# Substitutions in a nanobody directed at a DUF302 protein

The starting design is a 112-residue nanobody that the model cannot place with confidence on its target, a DUF302 domain-containing protein from Rhodocyclales. All structures and effects described here are computational predictions, and binding was never measured.

Target sequence: MAGTGTRAADDIVVRELHPLAYADARAALLDAFVDEGLAPPAVSPFGDMLVRTAPDLGHRADFYGEAEIFSFCSAQVSGRMIAEDVRNIALCPMTVALYTLPSQPRTVFLATRPPALKSPAGEFARALLRRITGRTADNAGLTQ

Starting nanobody: EVQLVESGGGLVQAGGSLRLSCVASGITLDSDNVAWYRQPPGNERDWVATIVEGEPVYADSVKGRFTVSRDNAKNTLYLQMNSLEPEDTATYYCWDWKQKIWGQGTLVTVSS

Co-folded model of the target and the binder:
């Protein structure tokens, strides 16, 4: 999807889990963080925020069925990134977005934006995100 | 005490091949921590190749021509360089990010 005028959409990697209930995907994702030895992520209840703010801001509230953003750090990956360039602190923490669409309530989407660093640390960061999303699918019983 | 020693550099004609070695001593080599870099004359060091969780990964400029691999029994990381171009002329280093050490480098000169 290297379209005219947008690189952010080109950077986003989405994995679809189907058929699956949101709560089961959420549990599978949390298990994936445990499997990787990571501290529990910080959770931003993004869908709830949209519902809460829609009346005052005049936007739709129904973009998602459910939506949460999971923010986390890996000491190993962050350490590699900072050792290469202290400005890479701006790439921490990394996130996984988990959401459903109202039209597809049995499909759960995992969205990440892997760092675009062309470096060893960048490759380790991308590998970690692939493992987290892959383990989530495994934990949900949707691979093989 | 902990050292990385590169070898295998030399003068080679364009289109030729060389195999570089990075031997670790004083520590067991962990390929996740060690990467190949190169420094062209008058320029900064650039990343070349790394193994990430058993998978080789490469800078765009060398992909398809260079192959990184390891030999755990010899505590060595290798860089096989094929289809060499004059732009590959550089001192090649290995770097261990965890120990924060560089090797001494091995010079590769590619003549046209």

Numbering is sequential along each chain rather than by an antibody scheme. Each variant is built on, and compared with, the best design so far, called the incumbent.

## Thr50→Val + Glu53→Asp + Lys98→Asp

These substitutions are expected to enhance affinity greatly, making this variant the incumbent. A defined pose emerges: in CDR2, Val50 rests on target Pro120 and Asp53 forms a salt bridge with target Arg131, while Asp98 in CDR3 pairs with target Arg80. A nonpolar contact and complementary charges plausibly act together, though their shares cannot be separated.

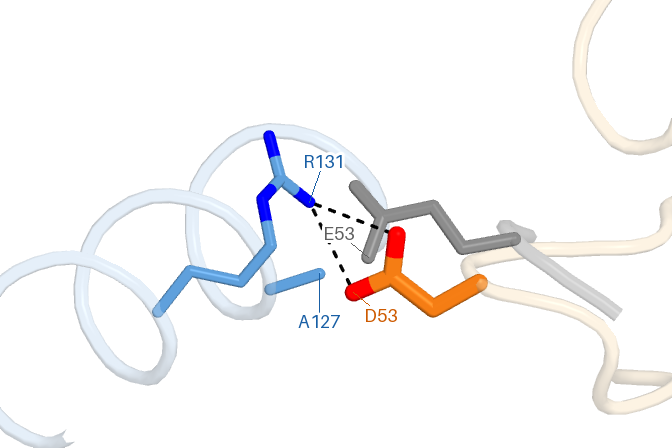
Glu53→Asp beside target Ala127 and Arg131, with the old side chain gray, the new one orange and target residues blue. Dashes in these pictures mark polar contacts in a single prediction; only those that persist from model to model count as bonds in the text.

## Val52→Asn + Val57→His

A large reduction in affinity is expected, and the incumbent stays. Both CDR2 valines lay against target Glu123, with Val52 also touching Phe124. The pose becomes uncertain, perhaps because polar asparagine covers the phenyl ring poorly.

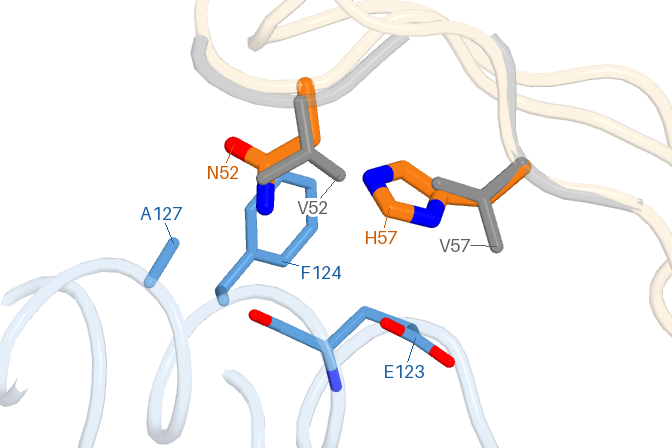
Val52→Asn + Val57→His overlaid on the earlier pose, with target Glu123, Phe124 and Ala127.

## Val50→Phe + Asp53→Trp + Trp97→Lys

This combination is expected to reduce affinity sharply and is dropped. Trp97 in CDR3 had covered target Arg80, Pro120 and Phe124, and no reliable pose remains. Lysine may be repelled by Arg80, while the new aromatics remove the bridge to target Arg131 and could crowd the interface.

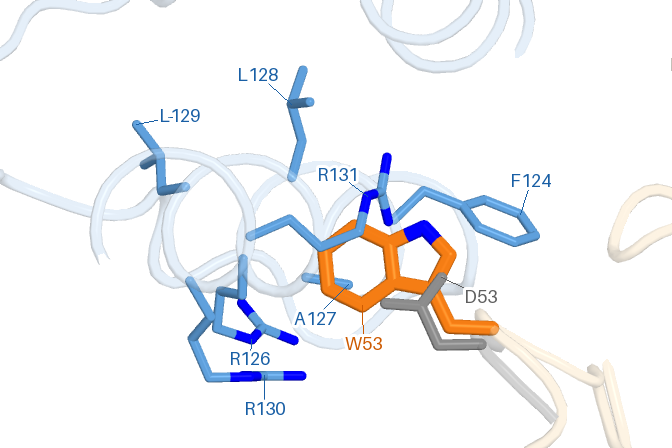
Asp53→Trp overlaid on the earlier pose, with target Phe124 and Arg126 through Arg131.

## Asp32→Ser + Ile51→Phe + Val57→Leu

Expected affinity falls steeply, so the incumbent stands. Asp32 in CDR1 had contacted target Phe124, Ile51 in CDR2 had grazed it, and Val57 had met target Glu123. These contacts do not explain why the model can no longer place the variant.

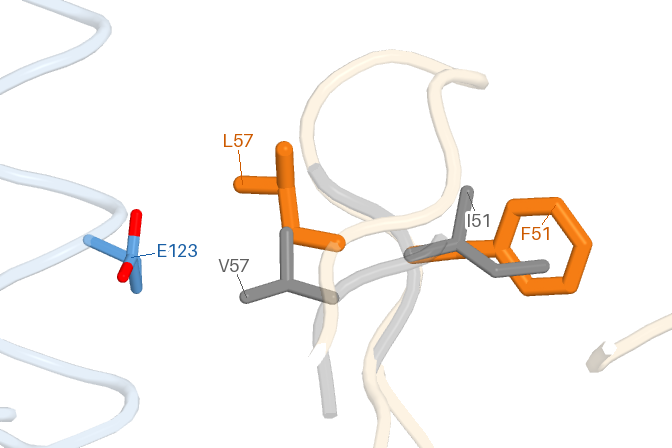
Val57→Leu and Ile51→Phe with target Glu123.

## Asn33→His + Val50→Ser + Trp97→Ser

The variant is expected to reduce affinity substantially and is set aside. Its placement is unresolved. Asn33 in CDR1 only brushed target Arg80, so the likelier cause is the two serines, which strip away nonpolar surface that covered target Pro120 and Phe124.

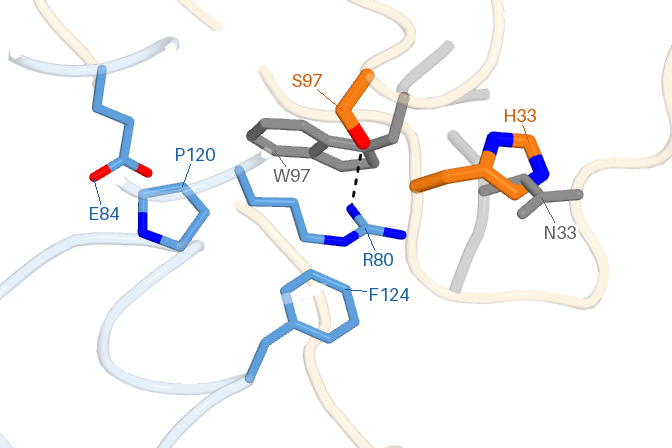
Trp97→Ser and Asn33→His with target Arg80, Glu84, Pro120 and Phe124.

## Asp32→Met + Ile51→Val + Asp53→Tyr

Affinity is expected to remain about the same, and the incumbent is retained. Tyr53 exchanges the salt bridge for packing against target Phe124, Ala127, Leu128 and Arg131. Val51 still grazes Phe124, but Met32 and Trp97 lose contact with it, and Asp98 no longer pairs with target Arg80. The tyrosine's broader packing may offset these losses.

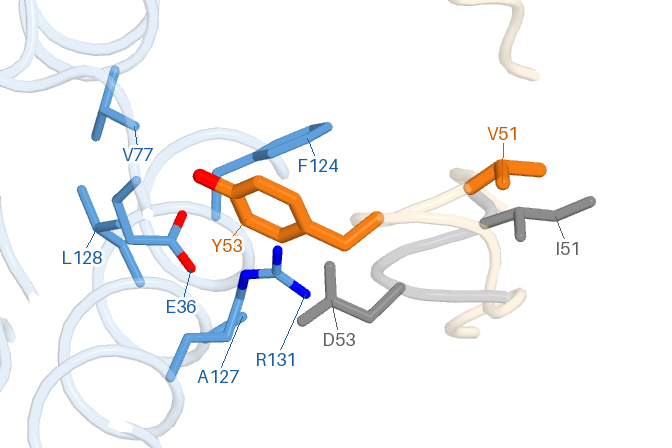
Asp53→Tyr and Ile51→Val with target Glu36, Val77, Phe124, Ala127, Leu128 and Arg131.

## Val57→Arg + Asp98→Glu

Together these are expected to enhance affinity, and both pass into the new incumbent. Arg57 keeps valine's packing on target Glu123 and adds a salt bridge, despite the like charge of target Arg130 nearby. Glu98 loses the bridge to target Arg80 and makes no persistent contact, suggesting that the arginine supplies the gain.

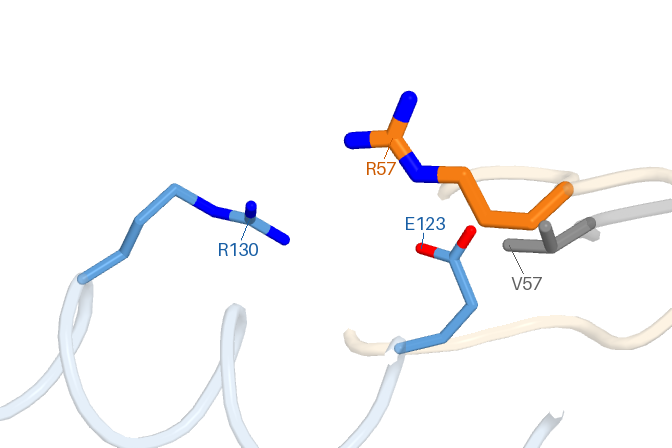
Val57→Arg with target Glu123 and Arg130.

## Asp32→Glu + Asn33→Ser + Arg57→Gln

Here the substitutions are expected to reduce affinity, and none is kept. Positions 32 and 33 remain marginal contacts for target Phe124 and Arg80, respectively. Gln57 still lies against target Glu123 but cannot form a salt bridge, which probably outweighs any relief from Arg130's repulsion.

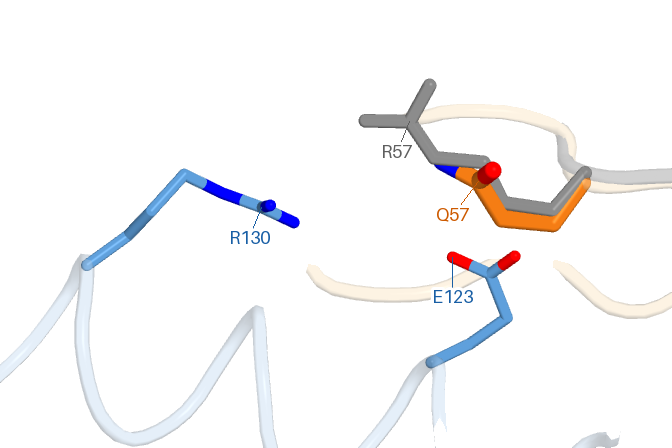
Arg57→Gln with target Glu123 and Arg130.

## Val50→Ala + Asp53→Gly + Arg57→Glu

A marked loss of affinity is expected, leaving the incumbent in place. Val50 has no steady contact in this incumbent, so the charge changes better explain the uncertain pose. Glycine cannot pair with target Arg131, and Glu57 would confront target Glu123 with another negative charge.

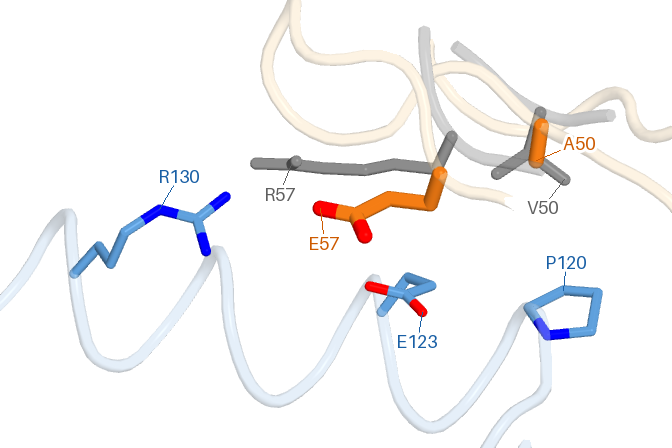
Arg57→Glu and Val50→Ala with target Pro120, Glu123 and Arg130.

## Asn33→Pro + Trp97→Ile + Glu98→Asp

This set is expected to enhance affinity and becomes the incumbent. Pro33 packs against target Phe124, whereas asparagine had only skimmed Arg80. Ile97 keeps tryptophan's contacts with target Arg80 and Phe124 but gives up Pro120, and Asp98 restores the Arg80 bridge. In the nanobody framework, Tyr37 now reaches target Pro120 and Trp47 reaches Glu123. The smaller residue at 97 may let this face settle closer.

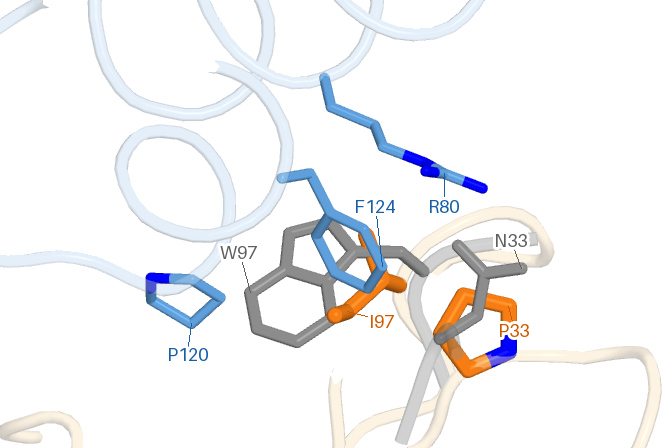
Trp97→Ile and Asn33→Pro, with the old binder overlaid on the new pose beside target Arg80, Pro120 and Phe124.

## Ala35→Gln + Asp53→Glu + Ile97→Val

These substitutions are expected to reduce affinity considerably and are discarded. No dependable pose is found. Glutamine may be too large where Ala35 in CDR1 just touched target Pro120. Glu53 could misalign the bridge to target Arg131, and Val97 offers less surface to Arg80 and Phe124.

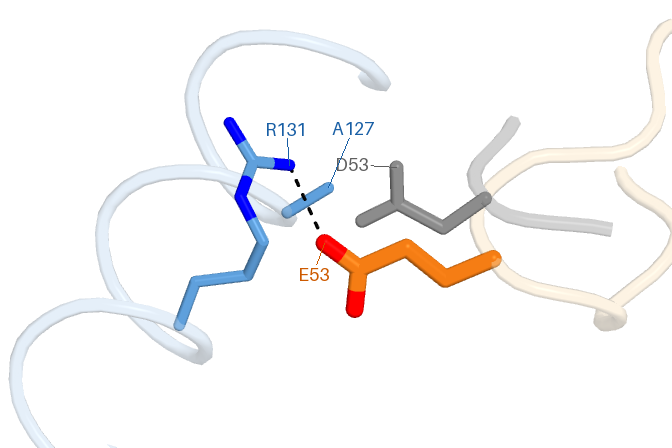
Asp53→Glu with target Ala127 and Arg131.

## Val50→Asn + Arg57→Glu

The pair is expected to reduce affinity severely, so the incumbent holds. Val50 had been packing on both target Pro120 and Phe124, and Arg57 had paired with Glu123. Adding polarity to the first contact and reversing the charge at the second could each account for the lost pose.

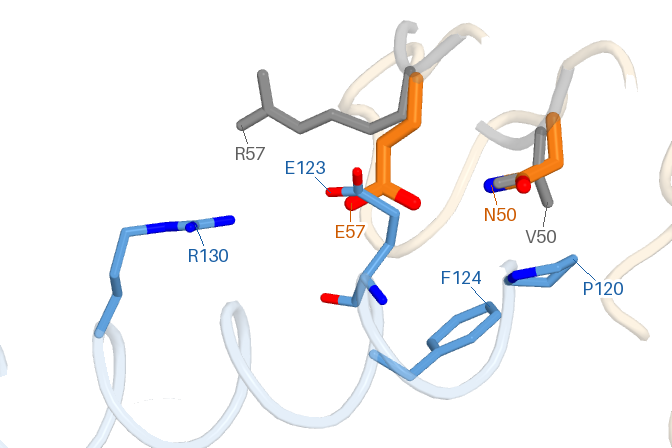
Arg57→Glu and Val50→Asn overlaid on the earlier pose, with target Pro120, Glu123, Phe124 and Arg130.

## Val50→Thr + Arg57→Val + Asp98→Lys

Restoring these starting residues is expected to reduce affinity greatly, and the variant is rejected. Its pose is again undefined. Threonine resembles valine in shape but would bring a hydroxyl to target Pro120 and Phe124, and neither Val57 nor Lys98 can maintain the bridges to target Glu123 and Arg80.

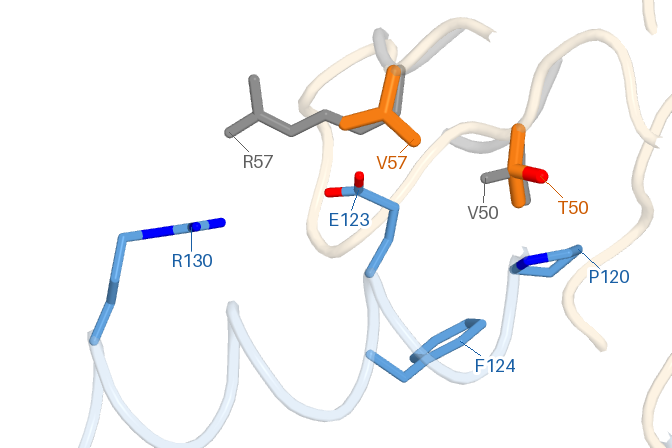
Arg57→Val and Val50→Thr with target Pro120, Glu123, Phe124 and Arg130.

## Ile97→Tyr + Asp98→Lys

Much lower affinity is expected, and the incumbent is unchanged. Tyr97 touches target Phe124 but leaves Arg80, while Lys98 trades the salt bridge for no stable contact. Nanobody Tyr37 and Val50 lose target Pro120, and Trp47 loses target Lys118. Added bulk and repulsion from Arg80 may be shifting the whole face.

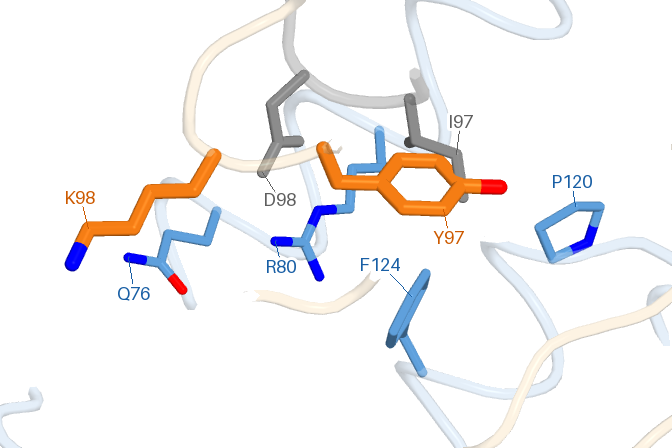
Ile97→Tyr + Asp98→Lys with target Gln76, Arg80, Pro120 and Phe124.

## Asp53→Asn + Arg57→Tyr + Asp98→Asn

The variant is expected to reduce affinity by a wide margin and is not adopted. Its neutral side chains cannot form the salt bridges to target Arg131, Glu123 and Arg80, and that combined loss probably explains why no clear pose survives.

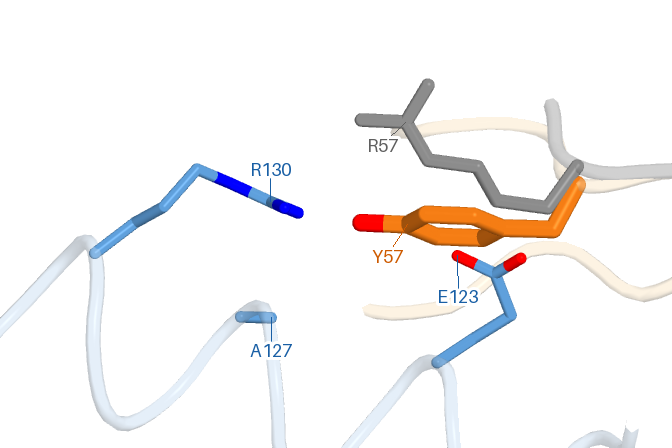
Arg57→Tyr overlaid on the earlier pose, with target Glu123, Ala127 and Arg130.

## The resulting design

The best design carries Asn33→Pro + Thr50→Val + Glu53→Asp + Val57→Arg + Trp97→Ile + Lys98→Asp. Its interface is confidently modelled, and its expected affinity is far above that of the start.

Final nanobody: EVQLVESGGGLVQAGGSLRLSCVASGITLDSDPVAWYRQPPGNERDWVAVIVDGEPRYADSVKGRFTVSRDNAKNTLYLQMNSLEPEDTATYYCWDIDQKIWGQGTLVTVSS

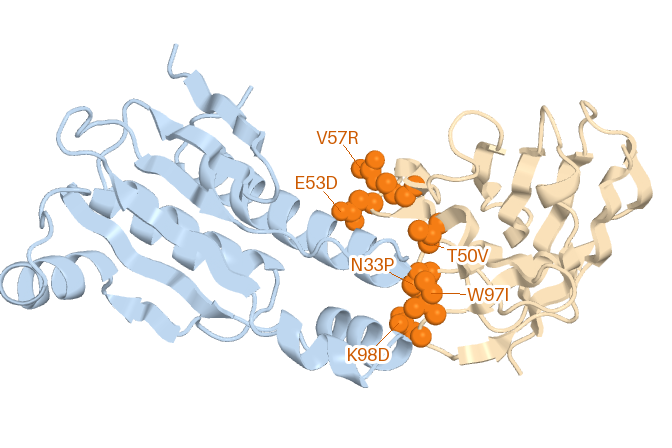
The final complex, with the target pale blue, the binder pale orange and side chains that differ from the start as orange spheres.

## What the target asks of a binder

The predictions favor a nonpolar center over the target's helical Pro120 and Phe124. Compact nanobody side chains (Pro33, Val50, Val52 and Ile97) cover Phe124, while Val50 and the framework aromatics Tyr37 and Trp47 cover Pro120.

Around this center they favor complementary charges: Asp53 for target Arg131, Arg57 for Glu123, Asp98 for Arg80 and framework Asp60 for Lys118. Individual bridges appear exchangeable, since tyrosine at 53 and glutamate at 98 were each tolerated alongside other changes.

The predictions disfavor polar residues at nanobody positions 50 and 52, glutamate at 57, lysine at 97 or 98, and the removal of several bridges at once. Because every variant combines substitutions, these preferences for individual positions remain inferences.